The target was the NIF system FeS cluster assembly NifU N-terminal domain-containing protein from Desulfurella.

Target sequence: METFENHFFNPIRDTVIQPDGIGIRENKEFNAKIIFYVNVKDSIITAIDYKVKACPVAIAVASFLAKTFKNKPSDEALDIDLNFLDSHLLNIPRQRIECGDITLEAFQEAVIKAIINTEEAK

Starting minibinder: MDSKEELKELFDKLAKKLGKEEAEEAREEFEELMEEFEKSGGSEEAAKEVFRFFMRIYRKIKS

Co-folded model of the target and the binder:
């Protein structure tokens, strides 16, 4: 089982130099900013990178998403919601669940942009 | 932060994958979403609705 602690302390990410899609979310109330960088080829997510200046939940969720969806069909990444995170990433601090929500939103924006940009490349 | 121009470019690319009638319907909804985006000054909440719309259109294309 994936845990908040494992992902927070051992974040998983790639290096993405030329992202196909970039997703950004900011919440000034929580002083949070999350950026995802995603590559897609042939409808498969090939790389996921991120920059997170936010609470530990955002870091752990970003790492979990990167591990879970690397080398997976890109449309599967668009079909998840916060319940998926809550069910598959154990021990998320409940008071910080909003950090998970904006992290997922930034990720999915990066993915849909990457899909649109790469499927146009023919 | 996404600009009006960037969102329009994304929509145009996505709409090319639709049939003519479907693209016309999608453009009408997109233009309504962009009116709300502009009224809000490009708020994150309005941008979220545009991206949710993009995801809905993409699911239609895949199905």
């Amino acid at each position: 089982m994936e845990t908040f602690e494992n992902h927070f302390f051992n974040p998983i990410r790639d290096t993405v130099i030329q992202p196909d899609g970039i997703g950004i979310r900011e919440n000034k109330e929580f002083n949070a900013k999350i950026i995802f960088y995603v590559n897609v080829k042939d409808s498969i997510i090939t790389a996921i990178d991120y920059k997170v200046k936010a609470c530990p939940v955002a870091i752990a969720v970003a790492s979990f998403l990167a591990k879970t969806f690397k080398n997976k069909p890109s449309d599967e990444a668009l079909d998840i919601d916060l319940n998926f995170l809550d069910s598959h990433l154990l021990n998320i601090p409940r008071q910080r669940i909003e950090c998970g929500d904006i992290t997922l939103e930034a990720f999915q924006e990066a993915v849909i942009k990457a899909i649109i940009n790469t499927e146009e490349a023919k | 932060m996404d600009s009006k121009e960037e969102l329009k470019e994304l929509f145009d690319k996505l709409a090319k994958k639709l049939g003519k009638e479907e693209a016309e319907e999608a453009r009408e909804e997109f233009e309504e979403l962009m009116e709300e985006f502009e009224k809000s000054g490009g708020s994150e909440e309005a941008a979220k609705e545009v991206f949710r719309f993009f995801m809905r259109i993409y699911r239609k294309i895949k199905s």

Every structure and outcome here was computed, and none was measured.

Our model suggested that E44→Q/F51→I, both in the binder's third helix, enhanced recognition of the target. Glutamine kept the hydrogen bond to the backbone of target E26, shed a negative charge beside that acid, and settled against target R25. Isoleucine touched only E109, where phenylalanine had covered the target's E109, I112 and K113. Relief of repulsion may have outweighed the lost packing. Both changes were carried forward.

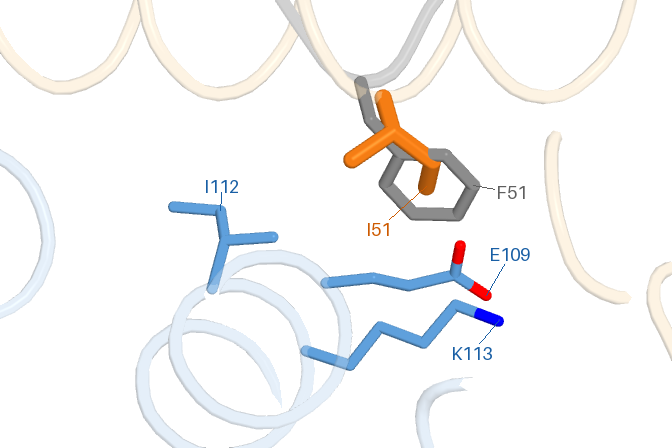
F51→I beside E109, I112 and K113, with the old side chain gray, the new one orange and target residues blue. Each close-up shows one of several predicted models, with close polar atoms joined by dashes; the description keeps to bonds found in a majority of the models.

Scoring K17→R/I51→H suggested much poorer binding. In the first helix, arginine preserved the salt bridge to target E119. Histidine, however, left target E109 for E105 and Q108, while the binder's L10 and K13 lost their hold on target I116 and N117. The new polar contact may have drawn the binder out of position.

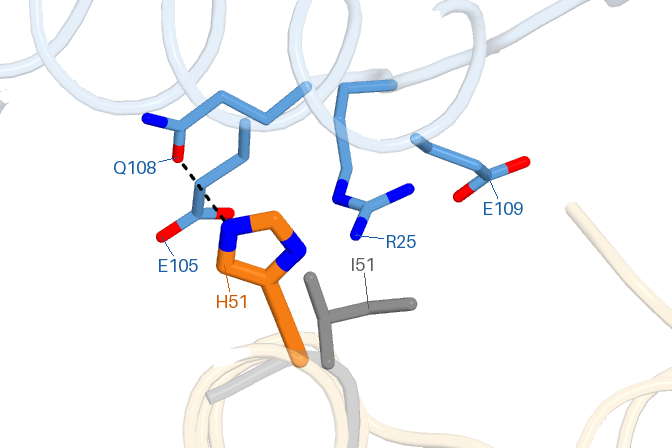
I51→H near target E105, Q108 and E109, with the old binder laid onto the new pose.

The binder bearing K48→L/M55→I was predicted to engage the target more tightly than the best design so far. In the third helix, leucine gave up a salt bridge to target E105 but lay against both E105 and R25, whose long side chains offer nonpolar surface. Isoleucine kept methionine's hydrophobic partners, target L78 and I112, and let go of Q108. Neither change could be credited alone, and both were kept.

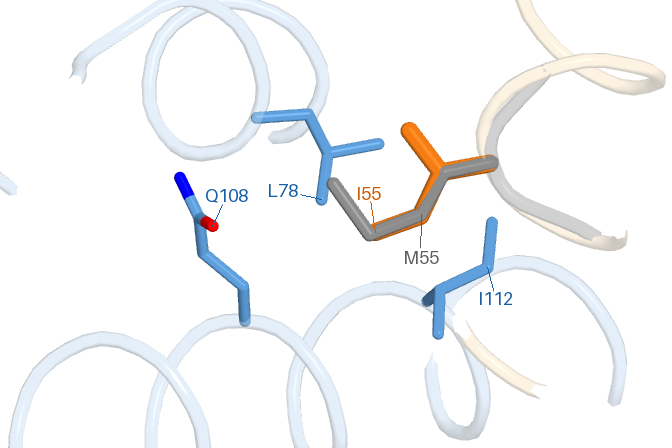
M55→I with target L78, Q108 and I112.

Our model suggested that D2→P/Y58→R severely hindered recognition. Binder D2, in the opening loop, had paired with target K113, and Y58, in the third helix, had rested on target L78, I112 and I115. This candidate could not be placed reliably, though a charge would plausibly suit that hydrophobic patch poorly.

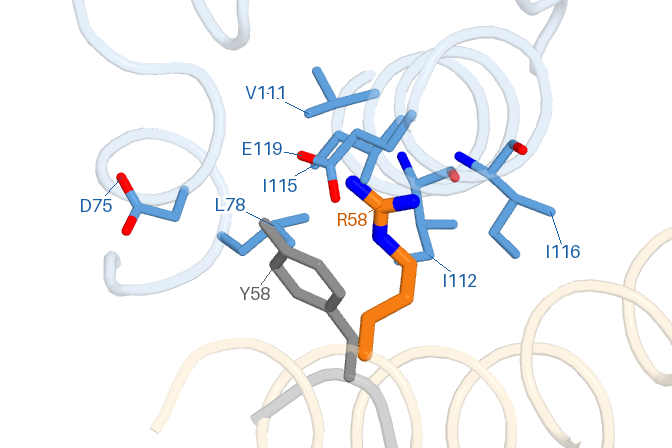
Y58→R laid onto the earlier design's pose, near target L78, I112, I115 and E119.

Scoring M1→E/L48→D suggested far weaker binding. The binder's first residue made little contact in either form. Aspartate formed a salt bridge with target R25 but sat close to the acidic E105 and E109, and binder Q44 lost its grip on target R25 and E26. Repulsion probably cost more than the bridge returned.

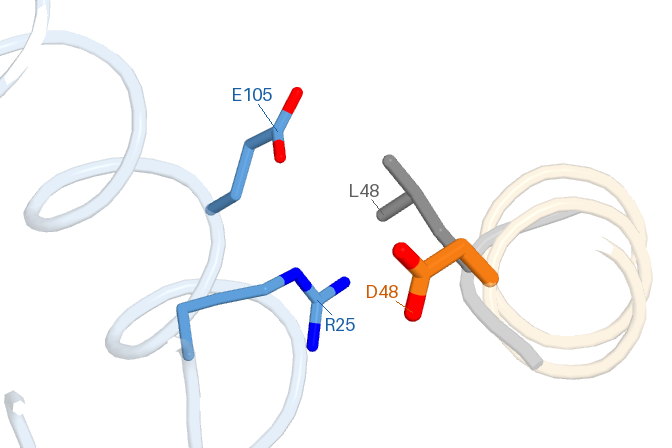
L48→D with target R25 and E105.

With L10→W/K62→N, the binder was expected to hold the target much less tightly than the best design so far. L10, in the first helix, had nestled against target K113 and I116, whereas K62, near the binder's end, had no lasting partner. No dependable arrangement emerged, so crowding by tryptophan remained only a guess.

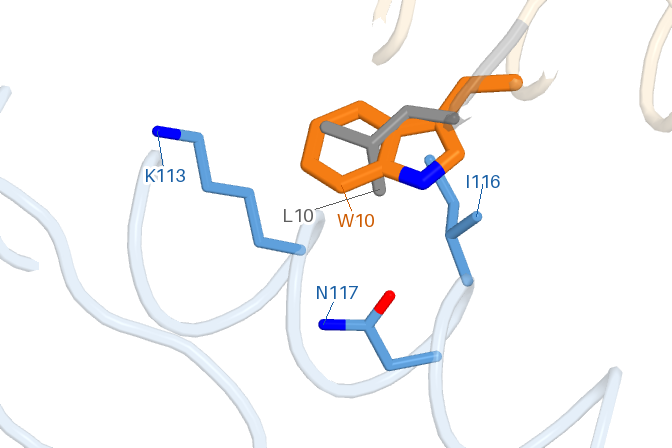
L10→W with target K113, I116 and N117.

Our model suggested that L48→N/I51→M improved recognition. Where leucine had offered only packing, asparagine hydrogen-bonded to target R25 and E105, as suits a neutral amide that both accepts and donates. The longer, flexible methionine reached target K113 as well as E109. Elsewhere, binder R59 gained a hydrogen bond to the backbone of target D75, although binder R52 lost its bridge to target E105. Both changes joined the best design so far.

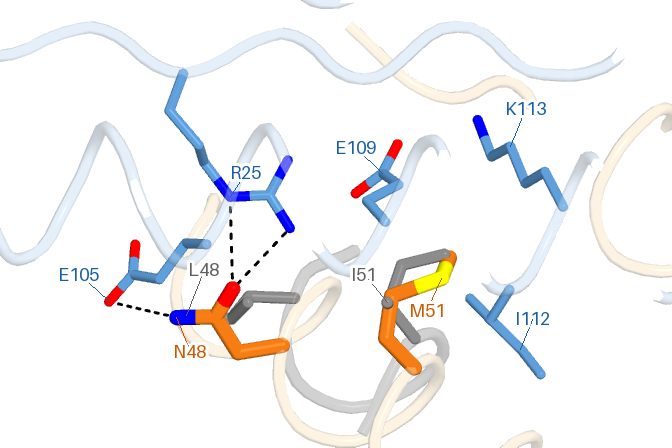
L48→N/I51→M among target R25, E105, E109 and K113.

Scoring F54→R/I55→V pointed to much poorer binding. These third-helix neighbours had covered hydrophobic ground, F54 on target I116 and I55 on target L78 and I112. The new complex was too uncertain to read, but adding charge and trimming a side chain could each have weakened that cover.

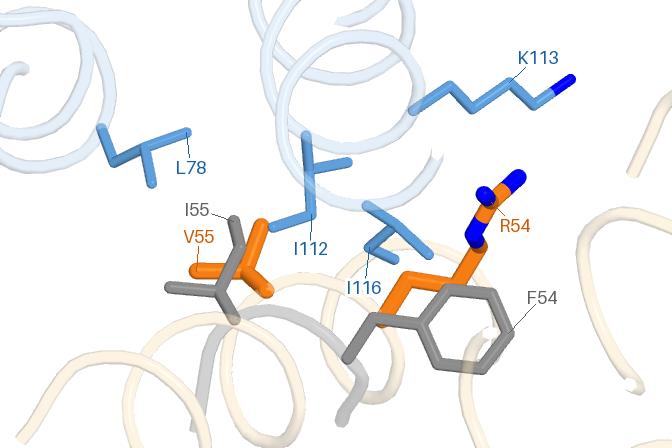
F54→R/I55→V laid onto the earlier design's pose, near target L78, I112 and I116.

The binder bearing Q44→W/R59→K was predicted to engage less tightly than the best design so far. Tryptophan spread across the target's I24, R25 and E26 but lacked glutamine's hydrogen bond to that strand. Farther along the third helix, lysine kept the salt bridge to target D79 and lost arginine's links to D75. Extra packing apparently did not repay the missing polar contacts.

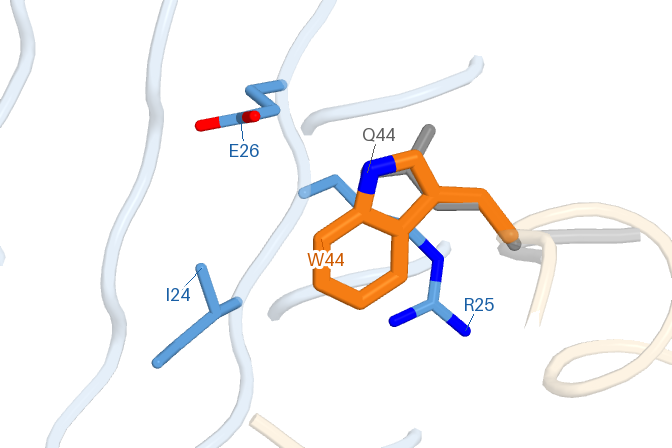
Q44→W with target I24, R25 and E26.

In our model, D2→E/R59→K greatly hindered recognition. Glutamate still paired with target K113 and now also leaned on it, while binder E6 lost that same partner. Lysine touched target L78 instead of bridging D75 and D79. Arginine's broad charged tip seemed better able to span those acids, though this change was never tested alone.

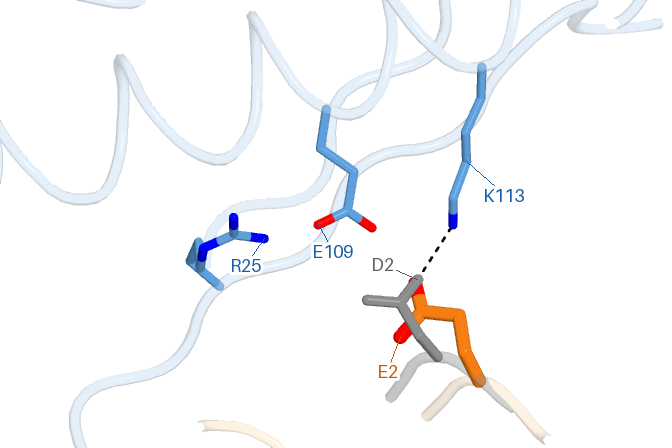
D2→E with target R25, E109 and K113.

Scoring D2→P/F54→L suggested a large drop in binding. Proline lay against target E109 but could not form aspartate's salt bridge with K113, and leucine fell short of target I116, which phenylalanine had reached. Either loss could have mattered.

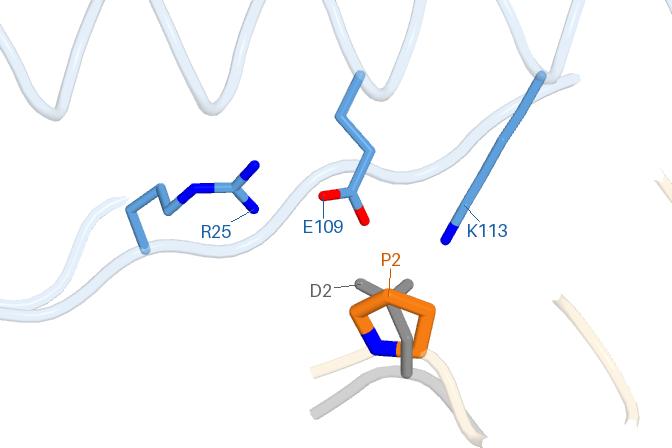
D2→P with target R25, E109 and K113.

The candidate carrying R59→A/K62→Y was computed to bind far less tightly than the best design so far. In that design, R59 bridged to target D75 and D79, and K62 also paired with D75. The altered binder found no trustworthy placement, perhaps because it had lost the positive charges facing this acidic patch.

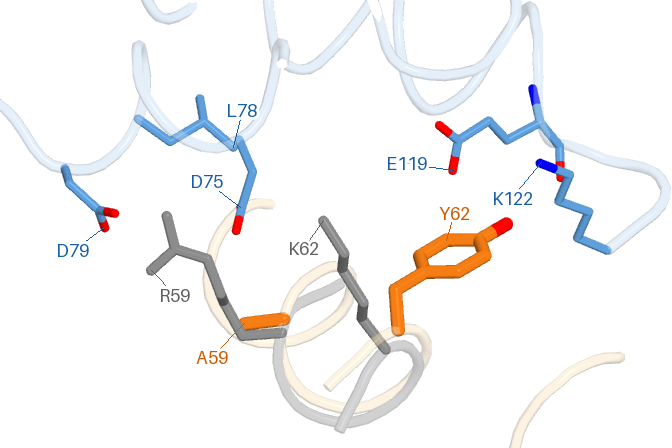
R59→A/K62→Y laid onto the earlier design's pose, near target D75, L78 and D79.

Our model suggested that D2→G/A47→E hindered recognition. Glycine surrendered the salt bridge to target K113. Glutamate, replacing a third-helix alanine that had only grazed target R25, made its own bridge to K113, likewise close to the acidic E109. Binder N48 also lost its hydrogen bond to target E105, so moving the charge may have disturbed nearby contacts.

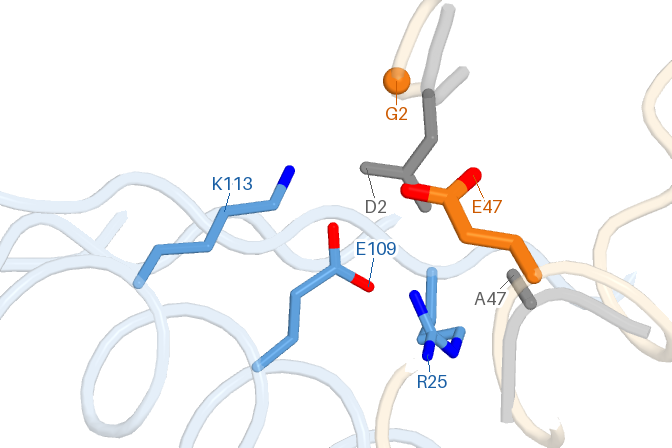
D2→G/A47→E with target R25, E109 and K113.

Scoring E32→A/V50→I suggested essentially unchanged binding. Neither position, in the binder's second and third helices respectively, made sustained contact with the target before or after, which probably explained the indifference. The changes were not kept.

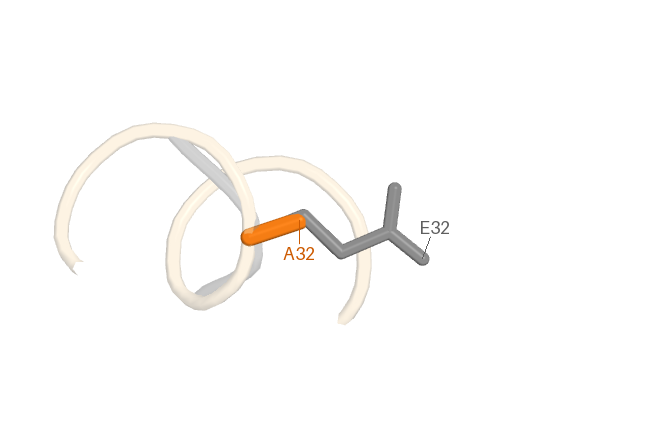
E32→A, with no target residue near enough to draw.

The binder bearing D2→Y/I55→W was predicted to engage much more weakly than the best design so far. Tyrosine removed the charge that had paired with target K113, and tryptophan put a bulky ring where isoleucine had fitted against target L78 and I112. Without a credible model of the complex, the cause stayed open.

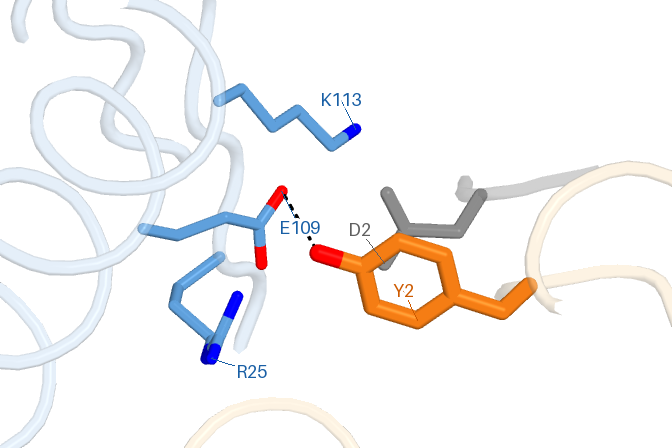
D2→Y with target R25, E109 and K113.

Our model indicated that L14→I/M51→I strongly impaired recognition. Position 14, in the first helix, still touched target I116. Position 51 lost its reach to target K113, binder E6 stopped resting on that lysine, and binder Q44 came away from target E26. This fitted a role for methionine's length, although the contacts did not clearly explain so large a drop.

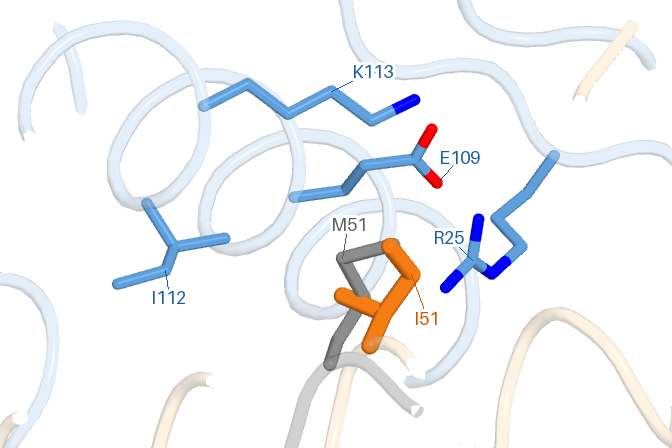
M51→I with target E109, I112 and K113.

Scoring K13→Y/R59→G suggested far poorer binding. K13, in the first helix, had lain on target I116 and hydrogen-bonded to N117, while R59 had held target D75 and D79. The new contacts could not be established, but glycine cannot make those salt bridges and also tends to loosen a helix.

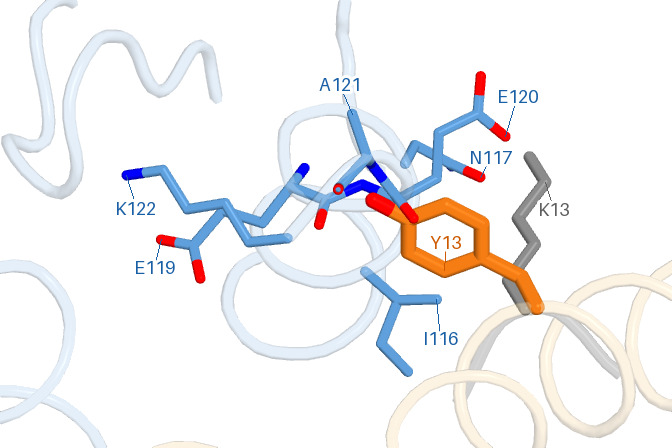
K13→Y laid onto the earlier design's pose, near target I116, N117 and E120.

With L10→Y/I55→F, the binder was expected to engage less tightly than the best design so far. Tyrosine kept target K113 and I116 and added a hydrogen bond to N117, and phenylalanine kept target L78 and I112. Yet binder E6 lost target K113, and binder Y58 lost target L78. The larger rings may have displaced their neighbours.

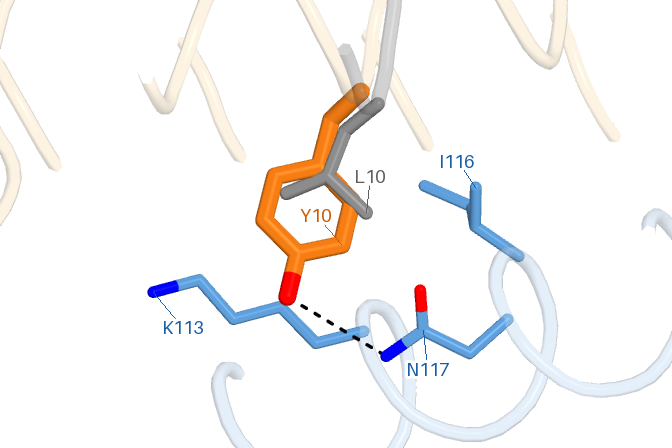
L10→Y with target K113, I116 and N117.

The best design overall carried E44→Q/K48→N/F51→M/M55→I. It was predicted to bind far better than the starting design, and its interface was modelled with confidence.

Final sequence: MDSKEELKELFDKLAKKLGKEEAEEAREEFEELMEEFEKSGGSQEAANEVMRFFIRIYRKIKS

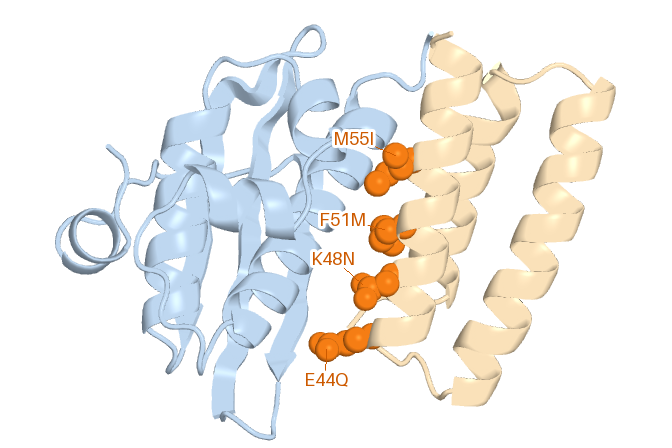
The whole final complex, with the target pale blue, the binder pale orange and side chains that differ from the start as orange spheres.

Because changes came in pairs, the preference at any one position remained an inference. The predictions favored a hydrophobic centre, with binder L10, L14 and F54 on target I116, and binder I55 and Y58 on target L78 and I112. Beside it, they favored neutral amides, Q44 and N48, facing the mixed charges of target R25, E26 and E105, and a flexible M51 reaching target E109 and K113. Around the rim, they favored keeping binder D2 and E6 against target K113, binder R59 and K62 at the target's D75 and D79 patch, and binder K13 and K17 hydrogen-bonded to target N117 and E119. They disfavored new acids near target E105 and E109, charges in the hydrophobic centre, aromatic bulk at binder positions 10 and 55, and replacing the binder's D2 or R59, even with a residue of the same charge.